# A nanobody against a DUF3343 protein, one side chain at a time

The surface this nanobody covered, on a DUF3343 domain-containing protein from Eubacteriales, had three main parts: an exposed strand mixing lysines with hydrophobic residues, a short helix leading into a charged loop, and another helix bearing both acidic and basic side chains.

Target: MKTQFITGSITYAIRGRDLLRKHGFKARMEKTPNHLDRVGCGYSIIVEGDADKAEEVLRNARVKILGKIKLN

Starting nanobody: EVQLVESGGGVVQPGGSLRLSCAASGFTLSDNDDYWYRQAAGIERELIASIKSDGSIHYVKSVKGRFTISRDNSENTMYLQMNSLRAEDTGLYYCATLPWNRSRGLWELHWGQGTLVTVSS

Here is the predicted structure of the unmutated complex.
């Protein structure tokens, strides 16, 4: 399962990606597509694994998440 | 509960046309940004068209000029008119909507179940 977490900044995306990797997730960054501009401009974290656990890890570390998209 | 149900998929020959429908319940489509995605076998879902709450429309290059997205607010239904279909258009077609999730404090994309489109001779 892949999930896209949209962040409001590259700083949050870097922190979130690194934190998820420390917790055993496969995680990478990519630029957020322009058609999602209601959510915000910036960078997204693409994570493989349990989406709810990944979100909890990010929220516990106060990484601001603006959007969530389950890709598959 | 937010629900999206796609319909209208089928088998057509190259050059043919199909009209997909996305019936929504539990929320108002026109209050949200709404999307059509497609997924070919072994590939991640890809955006093909969007219609925003303000009515603005976007298409990816591969479908621009062949596909038309629309929304009937009185029926709470979104459509995708697909013309001049090609073999590479084969896949599962999903509608999606991007509502604000109050309890989680984020925009969360919701998907339909998908409808299969097969373009083959």
């Amino acid at each position: 399962m892949k999930t896209q977490f949209i962040t409001g900044s590259i700083t949050y995306a870097i922190r979130g990606r690194d934190l998820l990797r420390k917790h055993g997730f496969k995680a990478r960054m990519e630029k957020t597509p322009n058609h999602l501009d209601r959510v915000g401009c910036g960078y997204s974290i693409i994570v493989e694994g349990d989406a709810d656990k990944a979100e909890e890890v990010l929220r516990n570390a106060r990484v601001k998440i603006l959007g969530k998209i389950k890709l598959n | 509960e937010v629900q999206l149900v796609e319909s209208g998929g089928g088998v057509v020959q190259p050059g043919g046309s199909l009209r997909l429908s996305c019936a929504a319940s539990g929320f108002t489509l026109s209050d949200n940004d709404d999307y059509w995605y497609r997924q070919a076998a072994g590939i991640e879902r890809e955006l093909i068209a969007s219609i925003k709450s303000d009515g603005s429309i976007h298409y990816v290059k591969s479908v621009k000029g062949r596909f038309t997205i629309s929304r009937d607010n009185s029926e709470n239904t979104m459509y995708l008119q697909m013309n001049s279909l090609r073999a590479e258009d084969t896949g599962l077609y999903y509608c999606a909507t991007l509502p604000w999730n109050r309890s989680r404090g984020l925009w969360e994309l919701h998907w339909g179940q998908g409808t299969l489109v097969t373009v083959s001779s």

Every structure and outcome here was computed, and none was checked by experiment. Residues are numbered sequentially along each chain, without an antibody numbering scheme. Each round began from the working design, the best one so far.

## CDR3 and its neighboring loops

Round 1 made R104P in CDR3, where the arginine had formed a salt bridge with the target's E55 and a backbone hydrogen bond to its R59. The variant was predicted to be a far weaker binder than the working design. No reliable pose emerged, though proline plausibly cost the charge pair and constrained the loop.

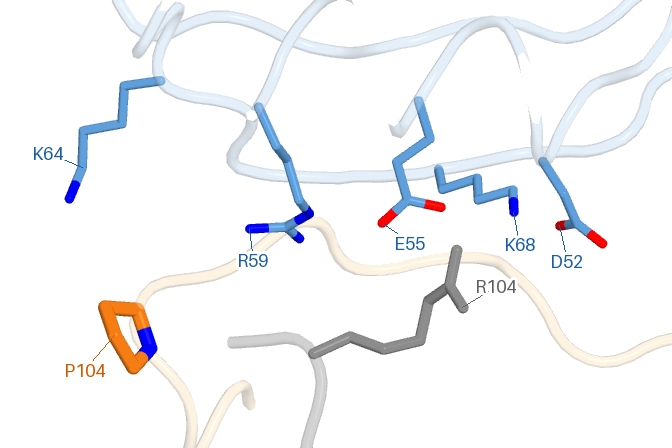
R104P laid onto the earlier pose, with the old side chain gray, the new one orange, and target residues including E55 and R59 blue. Each close-up shows one of several predicted models, with close polar atoms joined by dashes; only those that persist from model to model count as bonds in the text.

Round 2 tried W107V in CDR3. The tryptophan had rested against target R38 and V39 while its backbone paired with the strand at L66 and K68. Predicted affinity came out far behind. The binder's placement was uncertain, but valine may have been too short to reach the target's loop.

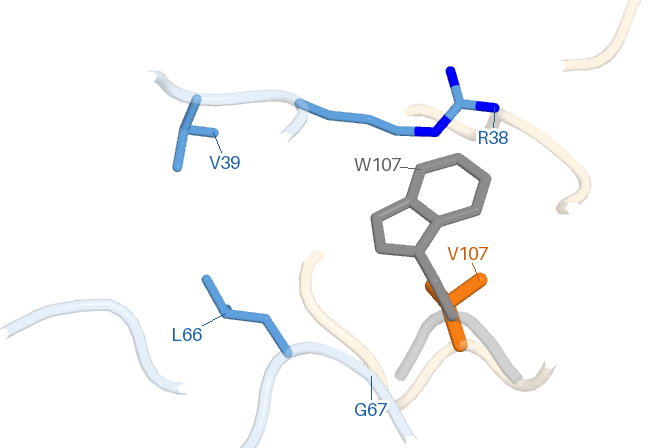
W107V beside target R38, V39 and L66.

Round 3 combined Y35Q in CDR1 with L109Y in CDR3. The tyrosine had touched target H35 and L36 and hydrogen-bonded to the H35 backbone; the leucine had touched target I69 and paired backbones with K68. The modelled grip became far looser. With no dependable pose, neither substitution could be singled out.

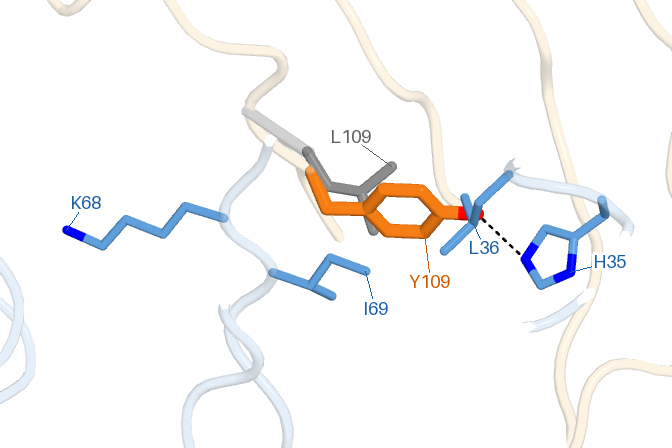
L109Y with target H35, L36, K68 and I69.

Round 4 made S53G in CDR2, at a serine hydrogen-bonded to target R38. The variant was predicted to be an equivalent binder and was not kept. Glycine made no lasting contact, suggesting that the bond was dispensable.

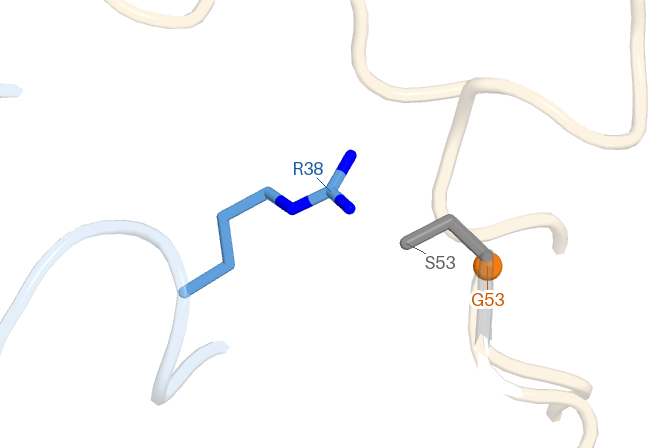
S53G beside target R38.

Round 5 paired Y35R, at the tyrosine against target H35 and L36, with L106N, at a CDR3 leucine lying on target I65, L66 and K68. Computed affinity fell far behind, again without a trustworthy pose. Putting polar groups at either packing site could have been responsible.

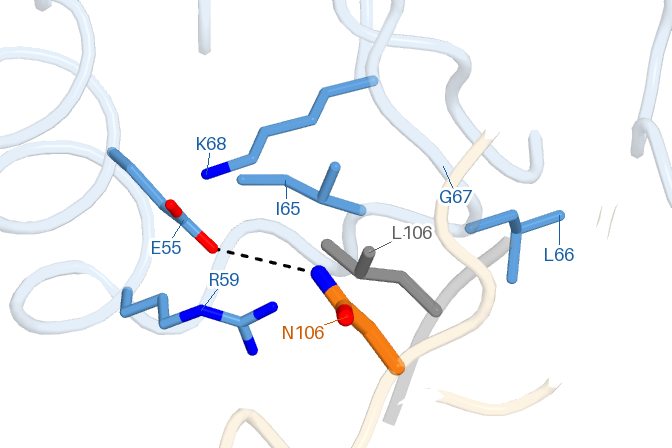
L106N near target I65, L66 and K68.

## The strand and the hydrophobic patch beside it

Round 6 tried L109I, at the leucine touching target I69 and backbone-paired with K68. The binder was expected to grip about as tightly, so the starting design stayed. Isoleucine, similar in size and greasiness, preserved both interactions.

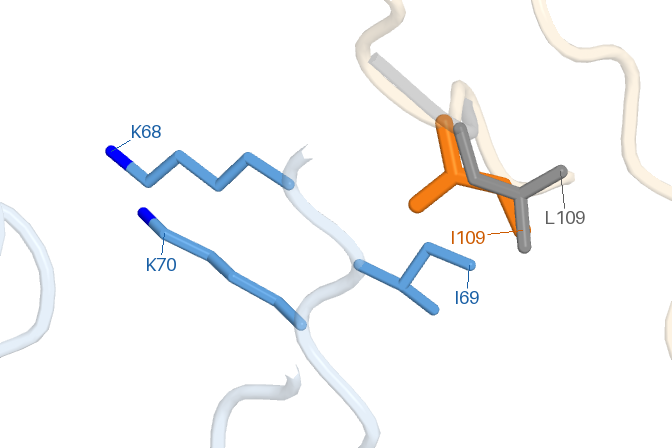
L109I beside target K68, I69 and K70.

Round 7 replaced the same leucine through L109M. This variant was a stronger predicted binder and became the working design. The contacts were unchanged and did not explain the gain, although flexible methionine may have fitted target I69 more comfortably.

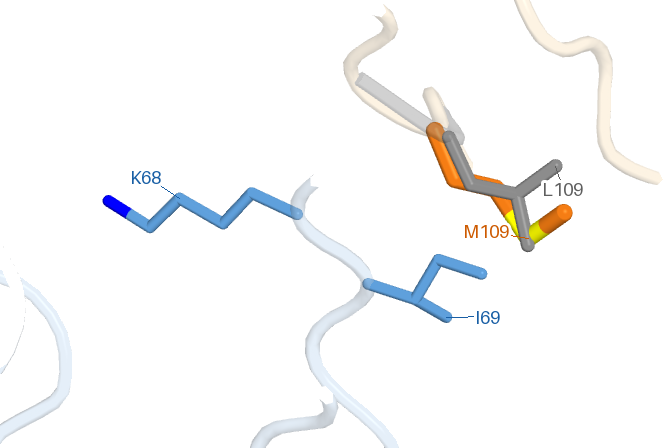
L109M beside target K68 and I69.

Round 8 made L98F in CDR3, where leucine had only grazed target L36, R38 and V39. Predicted affinity came out ahead, and the substitution was carried forward. The ring reached target I6, L36, V39 and I69, probably filling hydrophobic space that leucine had left open. Elsewhere, binder R104 gained a salt bridge to target D52, and binder W111 stopped packing against target K70.

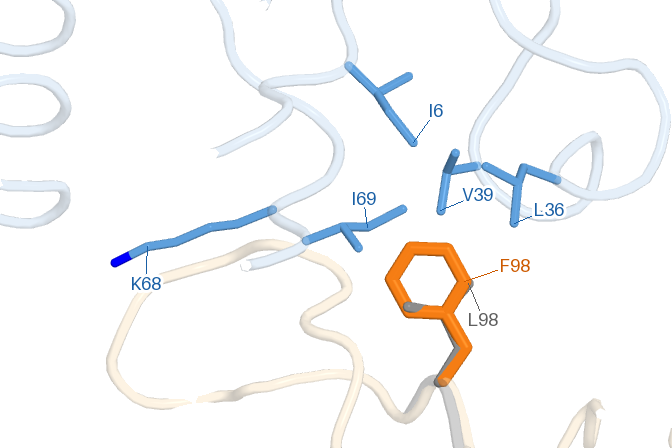
L98F among target I6, L36, V39 and I69.

Round 9 tried M109G, at the methionine resting on target I69. The modelled grip was far looser. Backbone pairing with target K68 survived, but the I69 contact vanished, as did binder F98's contact with target L36. Backbone bonding alone was apparently not enough.

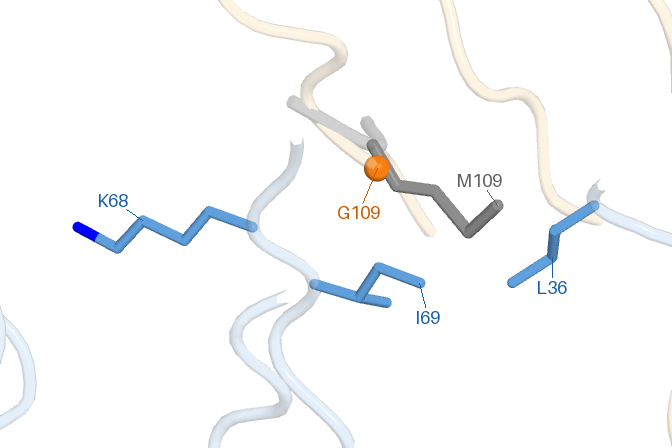
M109G with target L36, K68 and I69.

Round 10 combined F98L, at the ring on the hydrophobic patch, with R104K, at the arginine bonded to target D52, E55 and R59. The variant was predicted to bind more weakly. Of those partners, leucine kept only V39 and lysine only E55. Given round 8, losing the ring could account for the decline, leaving lysine's effect unclear.

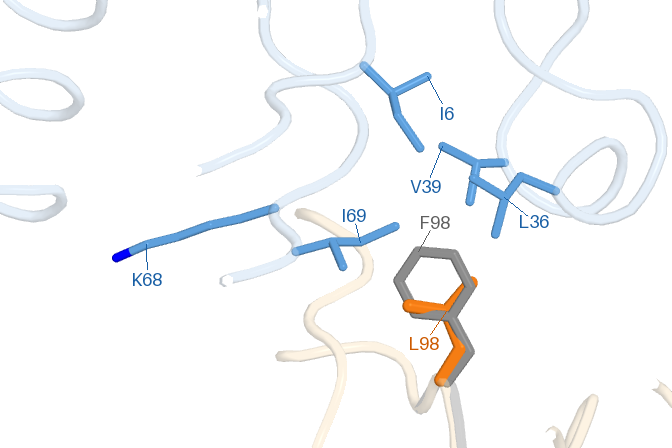
F98L among target I6, L36, V39 and I69.

## Around the target's R38 loop

Round 11 made N32D in CDR1, where asparagine had just brushed target R38. Computed affinity came out even, and the working design stood. Aspartate found no stable partner, so a nearby opposite charge did not guarantee a salt bridge.

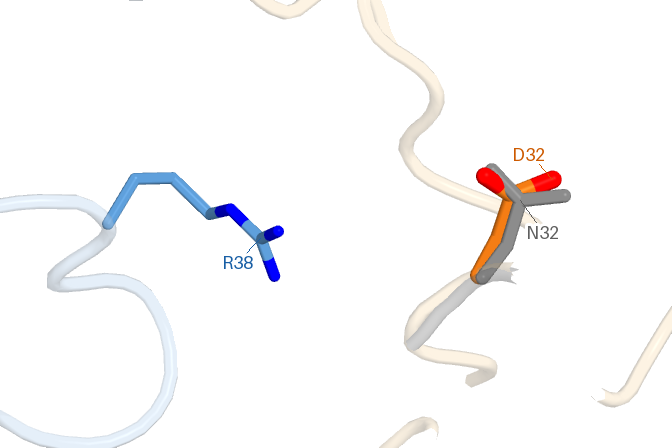
N32D near target R38.

Round 12 tried W107I, at the tryptophan against target R38 and V39. The binder was predicted to hold far more loosely. Isoleucine retained the backbone bonds to the strand but lost the loop contacts. Like valine, it is short and branches near the backbone, a shape that seemed poorly suited here.

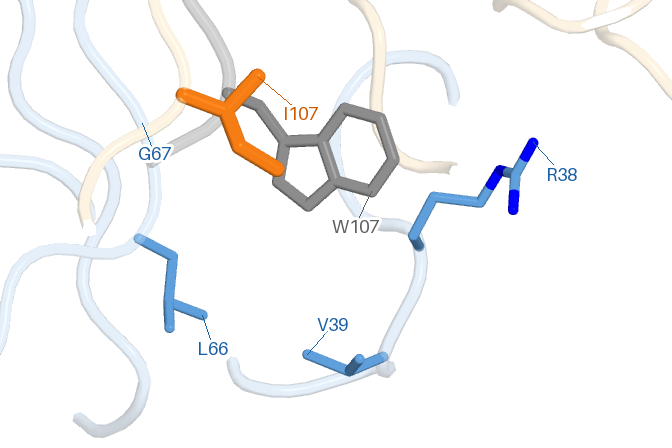
W107I beside target R38, V39 and L66.

Round 13 made D33L in CDR1, where aspartate had both touched and salt-bridged target R38. The variant was an equivalent binder in the prediction and was set aside. Leucine still lay against R38, and binder F98 gained a backbone hydrogen bond to it, so the salt bridge seemed either minor or replaceable.

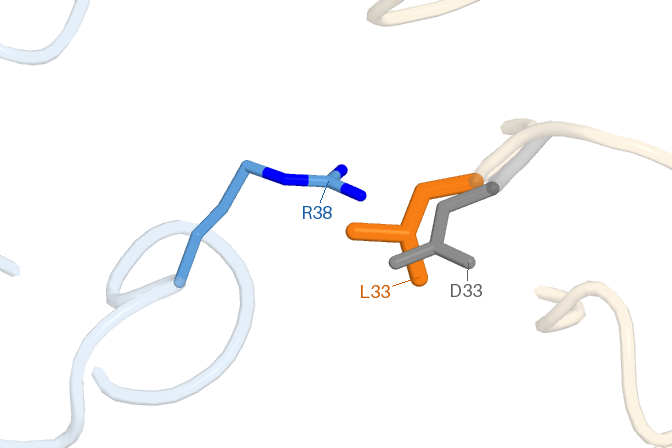
D33L beside target R38.

Round 14 joined H58E in CDR2 with W107R. The histidine had scarcely reached target H35, while the tryptophan had covered target R38 and V39. Predicted affinity came out ahead, and both substitutions entered the working design.

The glutamate settled against target H35 and hydrogen-bonded to its backbone, while binder S50 also engaged H35 and binder L47 reached target L36. The arginine preserved the strand pairing, bonded to the backbone of target L36, and lay along R38 despite their like charges. Its length may have supplied the reach that valine and isoleucine lacked, but neither substitution was tested alone.

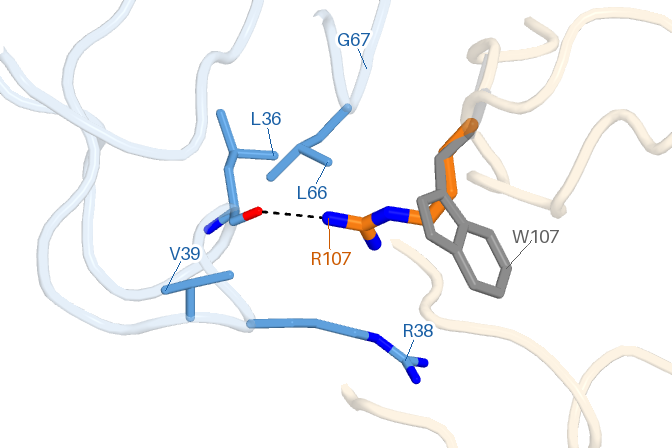
W107R with target L36, R38, V39 and L66.

## The two helices and the surface between them

Round 15 paired S53Q, at the serine bonded to target R38, with R104D, at the arginine engaging target E55 and R59. The computed grip became far looser. Glutamine kept the R38 bond, but aspartate held no steady contact, and binder R107 lost touch with target L36 and R38. Reversing the charge near target E55 was the likelier cause, though it was not isolated.

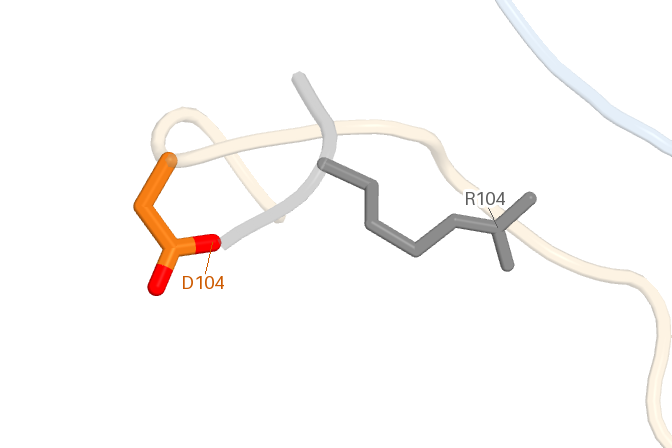
R104D, with the old binder laid onto the new pose.

Round 16 combined K52I in CDR2 with L106F. The lysine had touched target H35 and bonded to the N34 backbone; the leucine had rested on target I65 and L66. The variant was predicted to bind equally well and was not adopted. Phenylalanine additionally reached target E55, G67 and K68, whereas isoleucine only skimmed the surface, so a gain may have offset a loss.

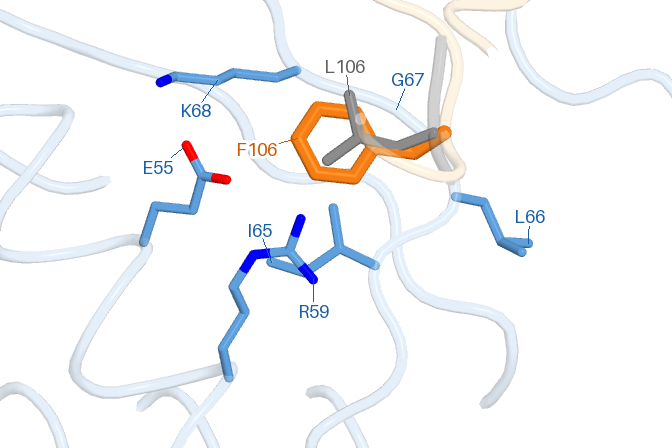
L106F with target E55, I65, L66, G67 and K68.

Round 17 made F98L and R107W. The phenylalanine had contacted target I6, L36, G67 and I69, and the arginine's side chain had met target L36 and R38. Predicted affinity came out far behind. Leucine touched only target V39, tryptophan resumed its earlier contacts, and binder L47 and K52 lost contacts with the short helix. Uncovering the hydrophobic patch probably contributed, but each substitution's share was unresolved.

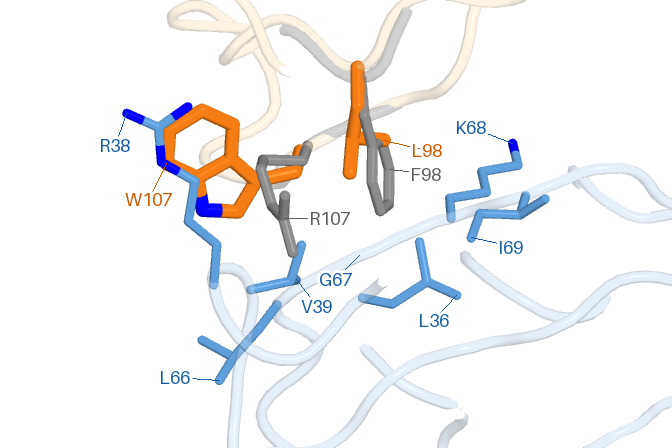
R107W and F98L with target L36, R38, V39 and I69.

## What this target wants

The best design was the one from round 14, carrying H58E, L98F, W107R and L109M. It was predicted to bind far better than the starting nanobody.

Final design: EVQLVESGGGVVQPGGSLRLSCAASGFTLSDNDDYWYRQAAGIERELIASIKSDGSIEYVKSVKGRFTISRDNSENTMYLQMNSLRAEDTGLYYCATFPWNRSRGLREMHWGQGTLVTVSS

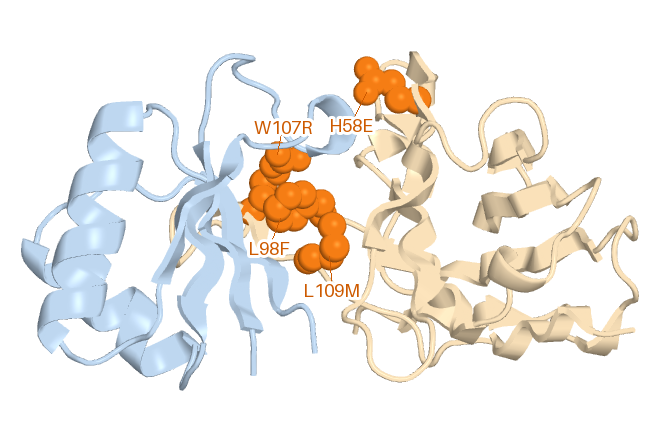
The final complex, with the target pale blue, the binder pale orange, and side chains changed from the start as orange spheres.

The predictions favor a CDR3 that pairs its backbone with target L66 and K68 and supports that pairing with side chains. On the binder, that means an aromatic ring at 98 for the patch around target I6, L36 and I69, and a hydrophobic residue at 109, with methionine the best of those tried. They also favor a long side chain at 107, either tryptophan or, together with E58, arginine, and they support keeping arginine at 104 opposite target E55.

More tentatively, since these positions changed only in paired substitutions, they favor binder Y35 and E58 around target H35, and a hydrophobic residue at binder position 106. Binder positions 32, 33 and 53 each tolerated a substitution without benefiting from it.

The predictions argue against valine or isoleucine at binder position 107, glycine at 109, a return to leucine at 98, and proline or probably aspartate at 104.